Mutating a minibinder against a Succinatimonas cyclophilin-like domain

The target is a cyclophilin-like domain-containing protein from Succinatimonas, and the sequence used here may be just one domain of it. The binder is a helical miniprotein of 92 residues.

Target sequence: MIFACGTWGSIAMAQDVIMTINDTKYVVTVDENTAAGKLFLEVLPLSLNFENFGSNERIAYLPHKLDMNSYEEPISVKRGGMTYYVPWGNLAVFRKSFSCSADLAPLGAMSEEAISALEKSGSADVSFKLK

Starting design: MSAEERGREYYEELIRLRDPEKILERGLEIFSSGDSGVIIAYMEVIAEKGSEEPRELAEAAMRVGHEMVKRNPEDDELYVALRTYFAMAFNQ

Folding the sequences together gives this model.
Amino acid sequence: MIFACGTWGSIAMAQDVIMTINDTKYVVTVDENTAAGKLFLEVLPLSLNFENFGSNERIAYLPHKLDMNSYEEPISVKRGGMTYYVPWGNLAVFRKSFSCSADLAPLGAMSEEAISALEKSGSADVSFKLK
Amino acid sequence: MSAEERGREYYEELIRLRDPEKILERGLEIFSSGDSGVIIAYMEVIAEKGSEEPRELAEAAMRVGHEMVKRNPEDDELYVALRTYFAMAFNQ
Repeated sequence: MIFACGTWGSIAMAQDVIMTINDTKYVVTVDENTAAGKLFLEVLPLSLNFENFGSNERIAYLPHKLDMNSYEEPISVKRGGMTYYVPWGNLAVFRKSFSCSADLAPLGAMSEEAISALEKSGSADVSFKLK
Repeated sequence: MSAEERGREYYEELIRLRDPEKILERGLEIFSSGDSGVIIAYMEVIAEKGSEEPRELAEAAMRVGHEMVKRNPEDDELYVALRTYFAMAFNQ
């Protein structure tokens, strides 16, 4: 029953955020139940410049680090998973599945359409605002 | 000299500079040739010893590793090593 899984408070605690690239808008989901997600929402709107990090990530440095503790739990992300790398204050959005042991704090997810657009955005400005 | 020994020697050379900007400049120069095995060994030393240094020096040494991944986007071994080793290094 996917409806039961889809209604686990995540809809009530998930916040839609508008990501805009070159005047095209995408809805991305930020999880208000995560420390990184909560803090990220508090600093919107933002305009960021992404770059490639290996073949696995699109990353963008925030203008100021989020005020949060290190994230010590292992994570497993899928393509479109949005995370925050605590030590250096950057978003890391995954282009492929990956598992890592620390300091990548989960905060949200992008649909296939959104992550595909982010992969193709080069160095263009990418803005985020509350829906 | 093994990649492990070279990586350790480069780490120690960089840390002895005692200056974050000099560490970054020199590290980028040392690793510009792109010997993946030596760079990986260097990052492993940061995971092992970085917490023994002032945070700003350890962070500069880590920045060198991040720049090598950015400059070598097709080198999956560097990426995996960075995410493995730096996840271990700096949360007390």

The starting design rests on the target through helices 4 and 5. Binder residues H66, V69, K70, Y79, L82 and R83 gather around the target's F53, a strand residue. On helix 4, R63 and H66 lie against the target's W88, H66 also meets its Y85, and K70 forms a salt bridge with its E51. Around the turn between the helices, P73 and D76 hydrogen bond to the target's S55. On helix 5, Y79 and R83 both engage the target's E57 and F98, while A87 touches its A102.

Every structure and binding change described here is computed, and none is measured. Each mutant is built on the running best, initially the starting design, and compared with it. All mutations are in the binder.

1. The first mutant combines R83->Q and T84->S, and the predicted call is that binding drops sharply. R83, on helix 5, forms a salt bridge with the target's E57 and lies against its F53, F98, C100 and L104, whereas T84 has no lasting contact. The mutant cannot be placed reliably on the target. Glutamine is shorter than arginine and uncharged, so it is the likelier culprit, although the mutations are not tested separately.

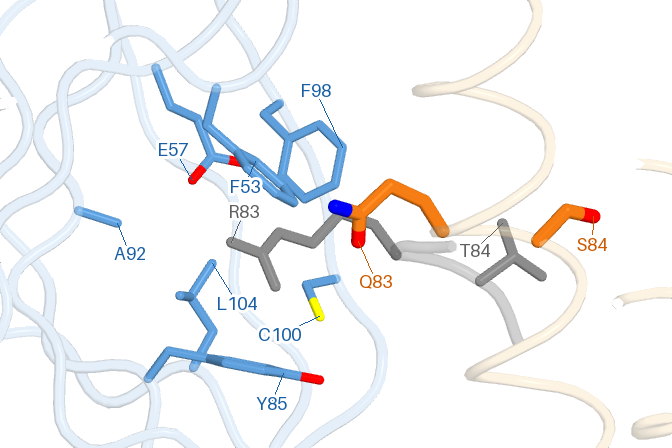
R83->Q and T84->S near target F53, E57, F98 and L104, with old side chains in gray, new ones in orange and target residues in blue. These views use one predicted model apiece and draw its polar contacts as dashes; the text follows the consensus of the predictions, so the two can differ.

2. Scoring M62->H with H66->R suggests poorer predicted binding to the target. Both sit on helix 4, and position 62 makes no stable contact with either side chain. Arginine at 66 keeps the histidine's contacts with the target's F53 and W88 but misses its Y85. Elsewhere, binder R63, D76 and R83 let go of target W88, S55 and C100, respectively. A flexible, charged chain may fit this aromatic patch less well than a ring.

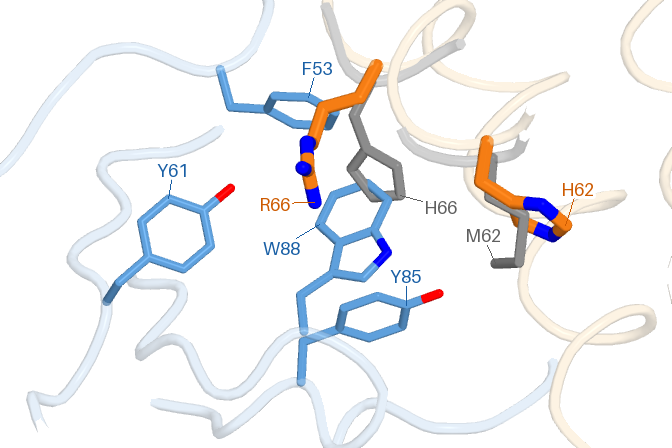
H66->R and M62->H, shown with target F53, Y61, Y85 and W88.

3. Relative to the running best, Y79->F is predicted to bind worse. Y79, on helix 5, lies against the target's F53, N56, E57 and F98 and hydrogen bonds to E57. Phenylalanine keeps the ring and removes only the hydroxyl, yet the binder's placement becomes uncertain. This suggests that the bond to the target's E57 helps hold the ring in position.

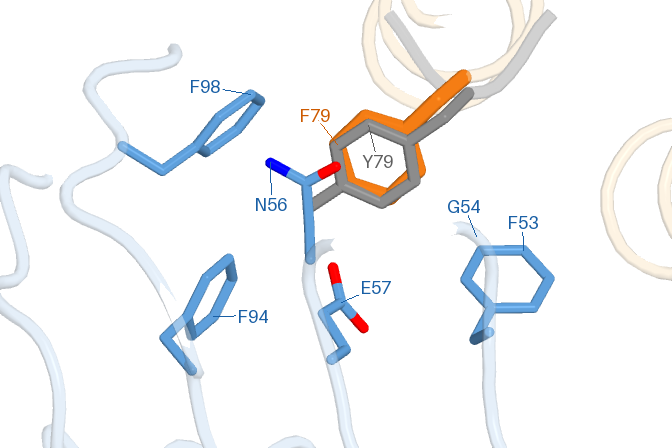
Y79->F beside target F53, N56, E57 and F98.

4. For Y79->R, the prediction is a large loss of binding. Arginine could in principle pair with the target's E57, but no dependable binding arrangement emerges. It lacks the tyrosine's aromatic ring for packing against the target's F53 and F98, and it puts another positive charge near binder R83. An opposite charge alone does not appear to be enough here.

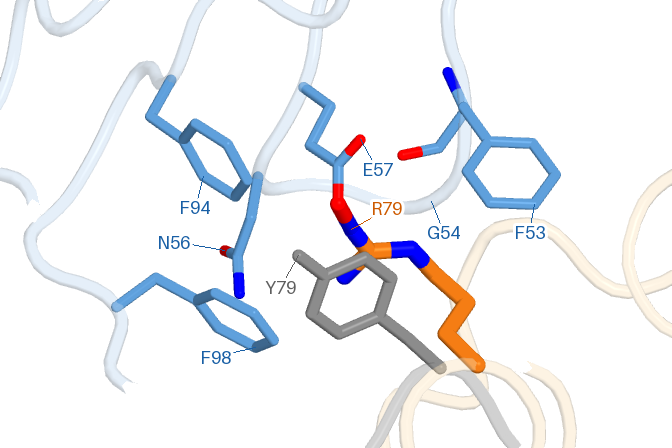
Y79->R with target F53, N56, E57 and F98.

5. Evaluating E59->D with R83->P points to much poorer modelled binding. E59, on helix 4, only grazes the target's W88, while R83 supplies the salt bridge to its E57 and the packing beside it. The model cannot settle on how this mutant docks. Proline removes the charge and reach of arginine and tends to break a helix, so it plausibly accounts for most of the loss.

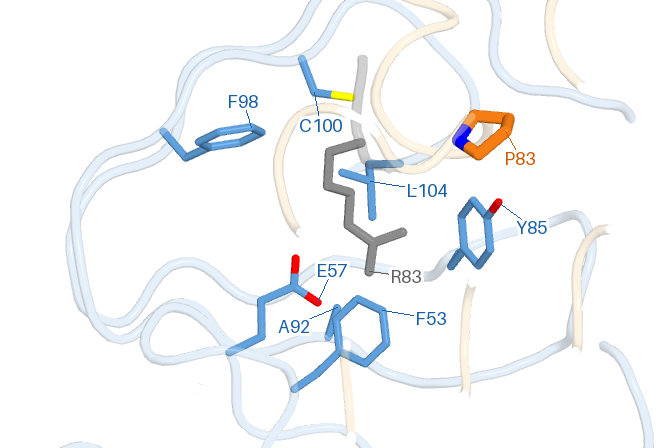
R83->P, laid onto the earlier design's pose, with target F53, E57, F98 and L104.

6. Compared with the running best, H66->R alone is expected to bind worse. The arginine touches the target's F53 and W88 and gains a hydrogen bond to its Y61, but it again gives up the target's Y85, and binder R83 loses target C100. This mutation is thus enough for a predicted loss without M62->H. The new polar bond apparently does not repay the packing that the ring provides.

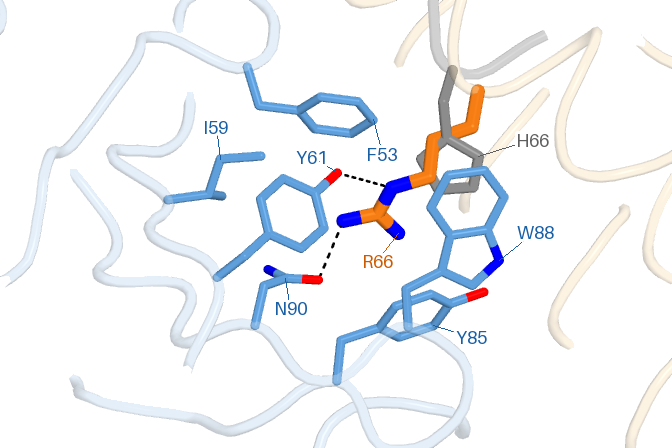
H66->R among target F53, Y61, Y85 and W88.

7. With Y79->Q and L82->Q together, the predicted call is a steep fall in binding. Both original residues sit on helix 5 and press against the target's F53, and Y79 also bonds to its E57. The double mutant has no trustworthy placement. Glutamine can hydrogen bond, but polar amides are probably a poor cover for a phenylalanine ring. The share of each mutation is unknown.

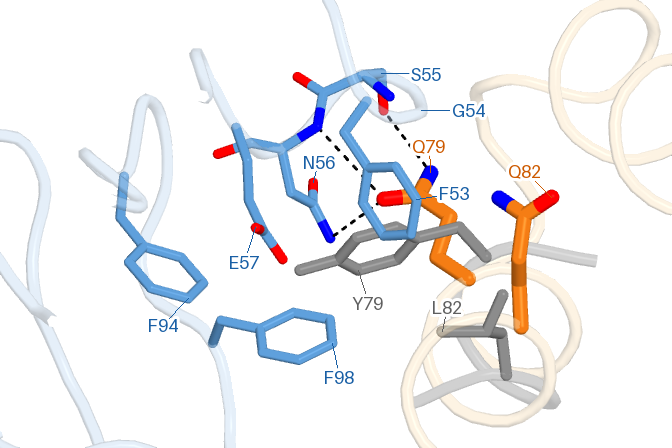
Y79->Q and L82->Q near target F53, N56, E57 and F98.

8. Scoring D76->T with N91->L suggests weaker computed binding. D76, early in helix 5, hydrogen bonds to the target's S55, and threonine holds no contact there. Position 91, in the binder's tail, brushes the target's E72 and D103 as asparagine and only D103 as leucine. Binder R83 also loses target C100. The missing bond to S55 is a reasonable explanation, though this pair cannot prove it.

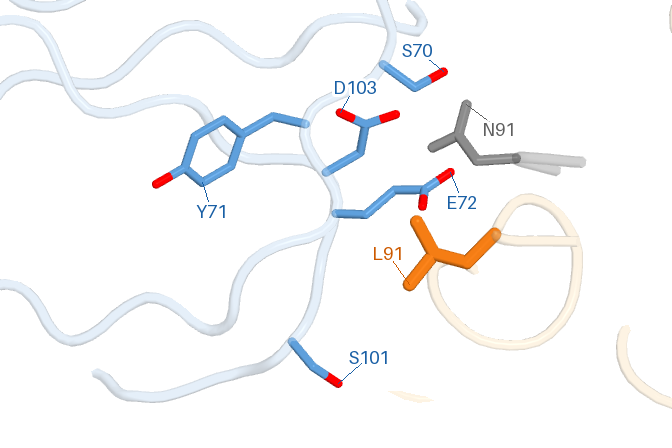
N91->L near target E72, S101 and D103.

9. Against the running best, R83->F is predicted to bind worse. Phenylalanine might seem suited to the target's F53, F98 and L104, which the arginine lies against, but it cannot form the salt bridge to the target's E57. The predicted docking becomes unreliable. The site seems to call for both nonpolar length and a charged tip.

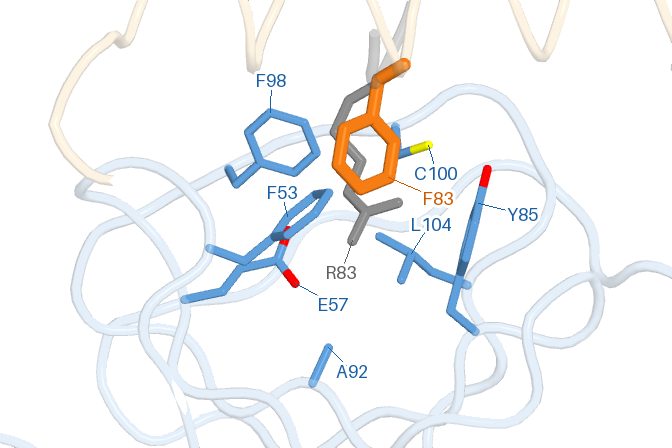
R83->F beside target F53, E57, F98 and L104.

10. For M62->S, the prediction is reduced binding. Neither methionine nor serine at this helix 4 position stays in contact with the target, so the contacts do not explain the result. Serine is small and a weaker helix former, which could affect the binder's own structure.

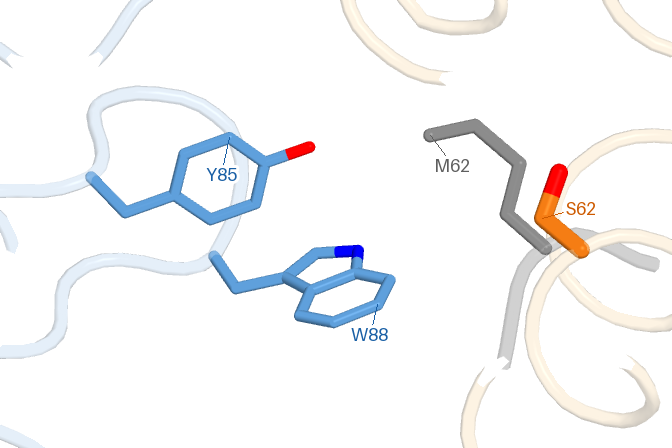
M62->S, shown with target Y85 and W88.

11. Evaluating R63->V with Y79->F suggests far poorer predicted binding. The mutant shortens the helix 4 side chain that rests on the target's W88 and removes the hydroxyl that bonds to its E57, and its position on the target is left in doubt. Y79->F alone gives a smaller predicted loss, so R63->V probably adds a cost. Valine may be too short to reach the tryptophan.

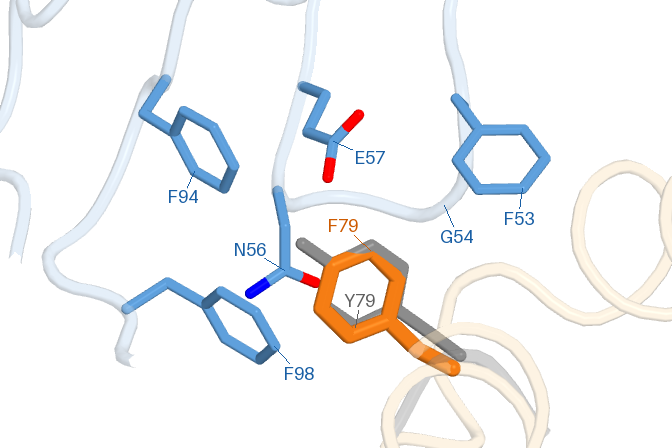
Y79->F with target F53, N56, E57 and F98.

12. Relative to the running best, Y79->T with A87->G is expected to bind much worse. Threonine has a hydroxyl, but one too close to the backbone to stand in for tyrosine's, and it has no ring. Glycine removes the methyl that touches the target's A102 and may loosen helix 5. No convincing complex is predicted, and either mutation could contribute.

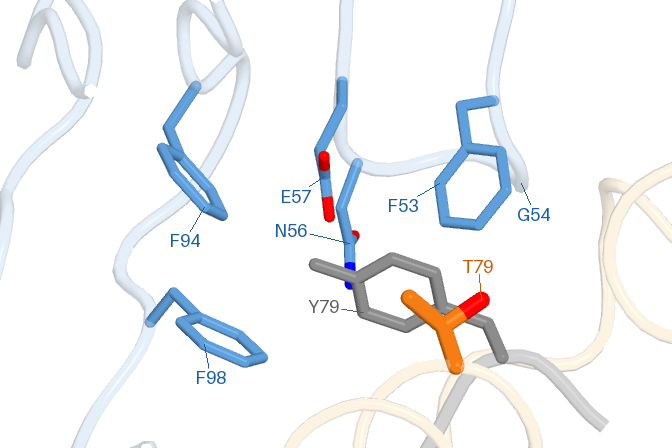
Y79->T beside target F53, N56, E57 and F98.

13. With R63->K and H66->F, the predicted call is enhanced binding. Lysine still rests on the target's W88, and phenylalanine meets its F53, Y85 and W88 just as histidine does, while binder D76 loses its bond to target S55. No new contact accounts for the gain. A less polar ring may suit these aromatic neighbors better, but the credit belongs to the pair. Both mutations are carried into the running best.

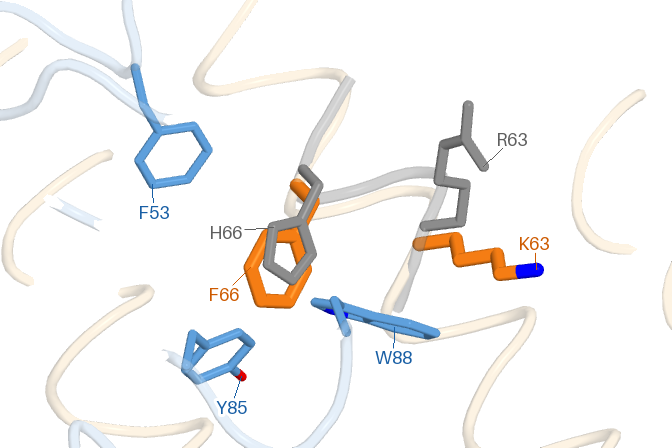
H66->F and R63->K against target F53, Y85 and W88.

14. Scoring F66->L with Y79->W suggests much weaker modelled binding. Leucine takes away the ring that meets the target's F53, Y85 and W88. Tryptophan is bulkier than tyrosine and presents its hydrogen bond donor in a different place, which may not suit the target's E57. The mutant finds no clear seat on the target, so neither explanation can be checked.

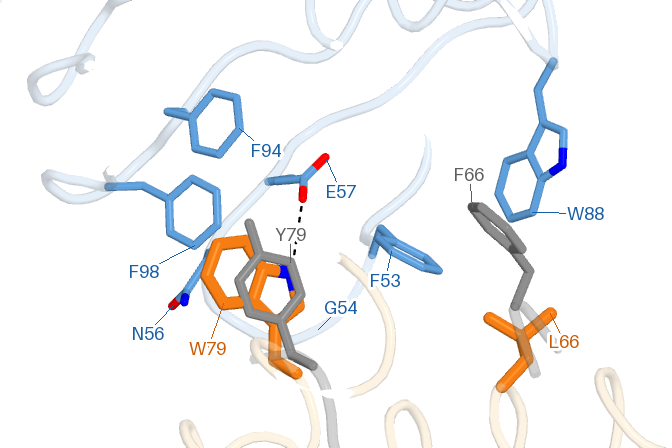
Y79->W and F66->L with target F53, E57, W88 and F98.

15. Compared with the running best, L82->Y is predicted to bind better. Leucine at this helix 5 position touches only the target's F53. Tyrosine keeps that contact, adds packing against the target's Y85, and hydrogen bonds to its Y85 and W88, so the longer, polar-tipped ring appears to make fuller use of the aromatic patch. The surroundings also shift: binder E67 bonds to target Y61, K70 reaches target I59, and P73 trades target G54 and S55 for N52, while R83 leaves target F53. L82->Y is carried forward.

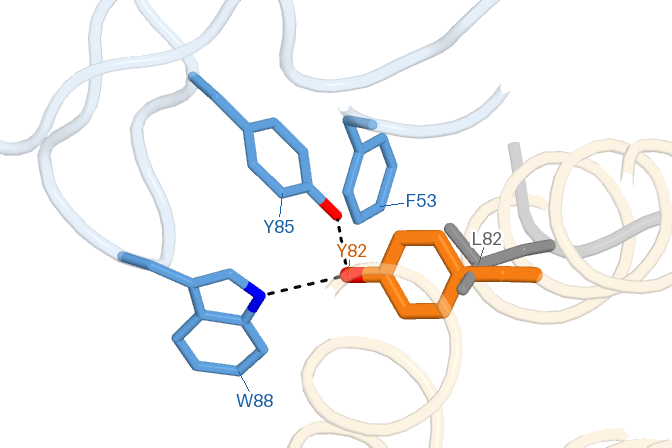
L82->Y with target F53, Y85 and W88.

16. For D76->E with R83->K, the prediction is reduced binding. In the running best, D76 again engages the target's S55, through packing and through hydrogen bonds that include the serine's backbone. Glutamate retains a hydrogen bond but loses the packing and the backbone bond. Lysine keeps the salt bridge to the target's E57 and the contact with its F98, but misses its L104. Binder F66 and N91 pick up target I59 and D103, apparently without compensating. Both charges are preserved, so side chain shape seems to matter too.

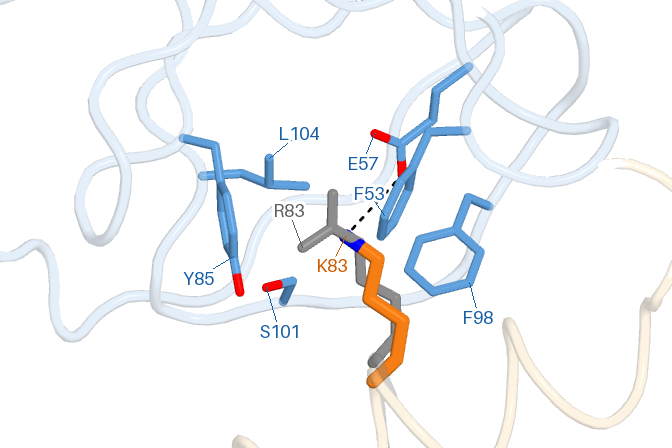
R83->K near target E57, F98 and L104.

17. Evaluating Y79->T with N91->R points to far poorer computed binding. Threonine still touches the target's F53 and G54 but loses its N56, E57 and F98, including the hydrogen bond to E57. Arginine at 91 gives up the asparagine's faint contacts. Binder P73 returns to target S55 and R83 to target F53, while other contacts made by binder E67, P73 and D76 disappear. The missing tyrosine is the likeliest cause, in line with the other substitutions at 79.

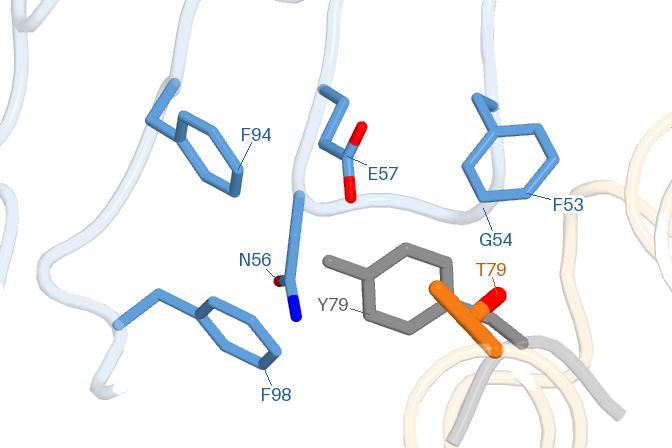
Y79->T, shown with target F53, G54, N56, E57 and F98.

18. Relative to the running best, E67->D with F86->Y is expected to bind better. On helix 5, F86 touches only the target's P87. Tyrosine keeps that contact, extends to the target's A102 and D103, and hydrogen bonds to D103. On helix 4, the shorter aspartate loses the glutamate's bond to the target's Y61 and merely skims it, while binder F66 gains target I59. The new hydroxyl is the more plausible source of the gain, although it is not tested alone. Both mutations are kept.

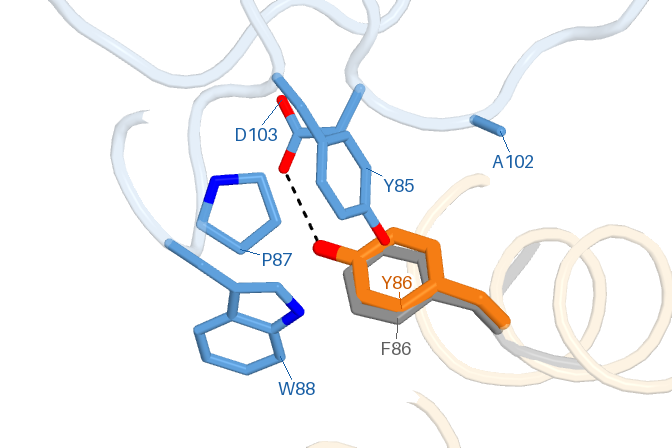
F86->Y beside target P87, A102 and D103.

The best design overall carries R63->K, H66->F, E67->D, L82->Y and F86->Y. It is predicted to bind far better than the starting design, and its modelled interface is confident.

Final design: MSAEERGREYYEELIRLRDPEKILERGLEIFSSGDSGVIIAYMEVIAEKGSEEPRELAEAAMKVGFDMVKRNPEDDELYVAYRTYYAMAFNQ

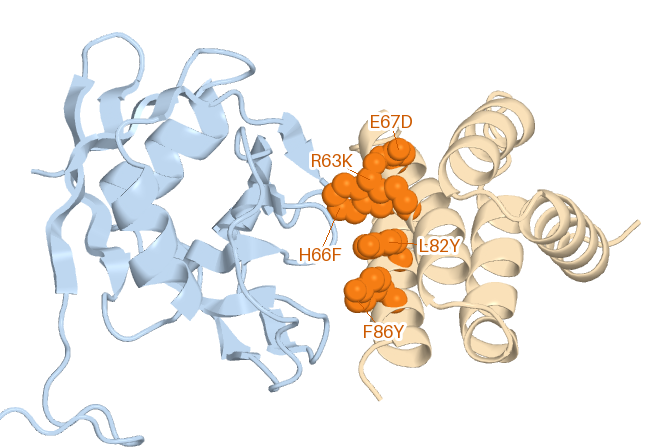
The final complex, with the target in pale blue, the binder in pale orange and the side chains that differ from the start as orange spheres.

For this target, the predictions favor a binder that covers the aromatic patch of F53, Y85 and W88 with rings and places hydrogen bonding groups at its edges. Binder position 79 calls for tyrosine, which packs on the target's F53 and F98 while bonding to its E57. Position 83 calls for arginine, which pairs with the same E57 and reaches the target's L104. Every mutant that replaces either residue is predicted to bind worse.

Tyrosine is also favored at binder position 82, where it bonds to the target's Y85 and W88. With less certainty, because they arrive in pairs, the predictions favor phenylalanine at 66, lysine at 63 against the target's W88, and tyrosine at 86 toward its D103. Binder D76 on the target's S55 looks worth keeping, and K70 retains its salt bridge to the target's E51, though it is never varied. The predictions disfavor arginine at 66, serine at 62, and substitutions that keep only part of what a key side chain offers, such as the ring without the hydroxyl at 79 or the bulk without the charge at 83.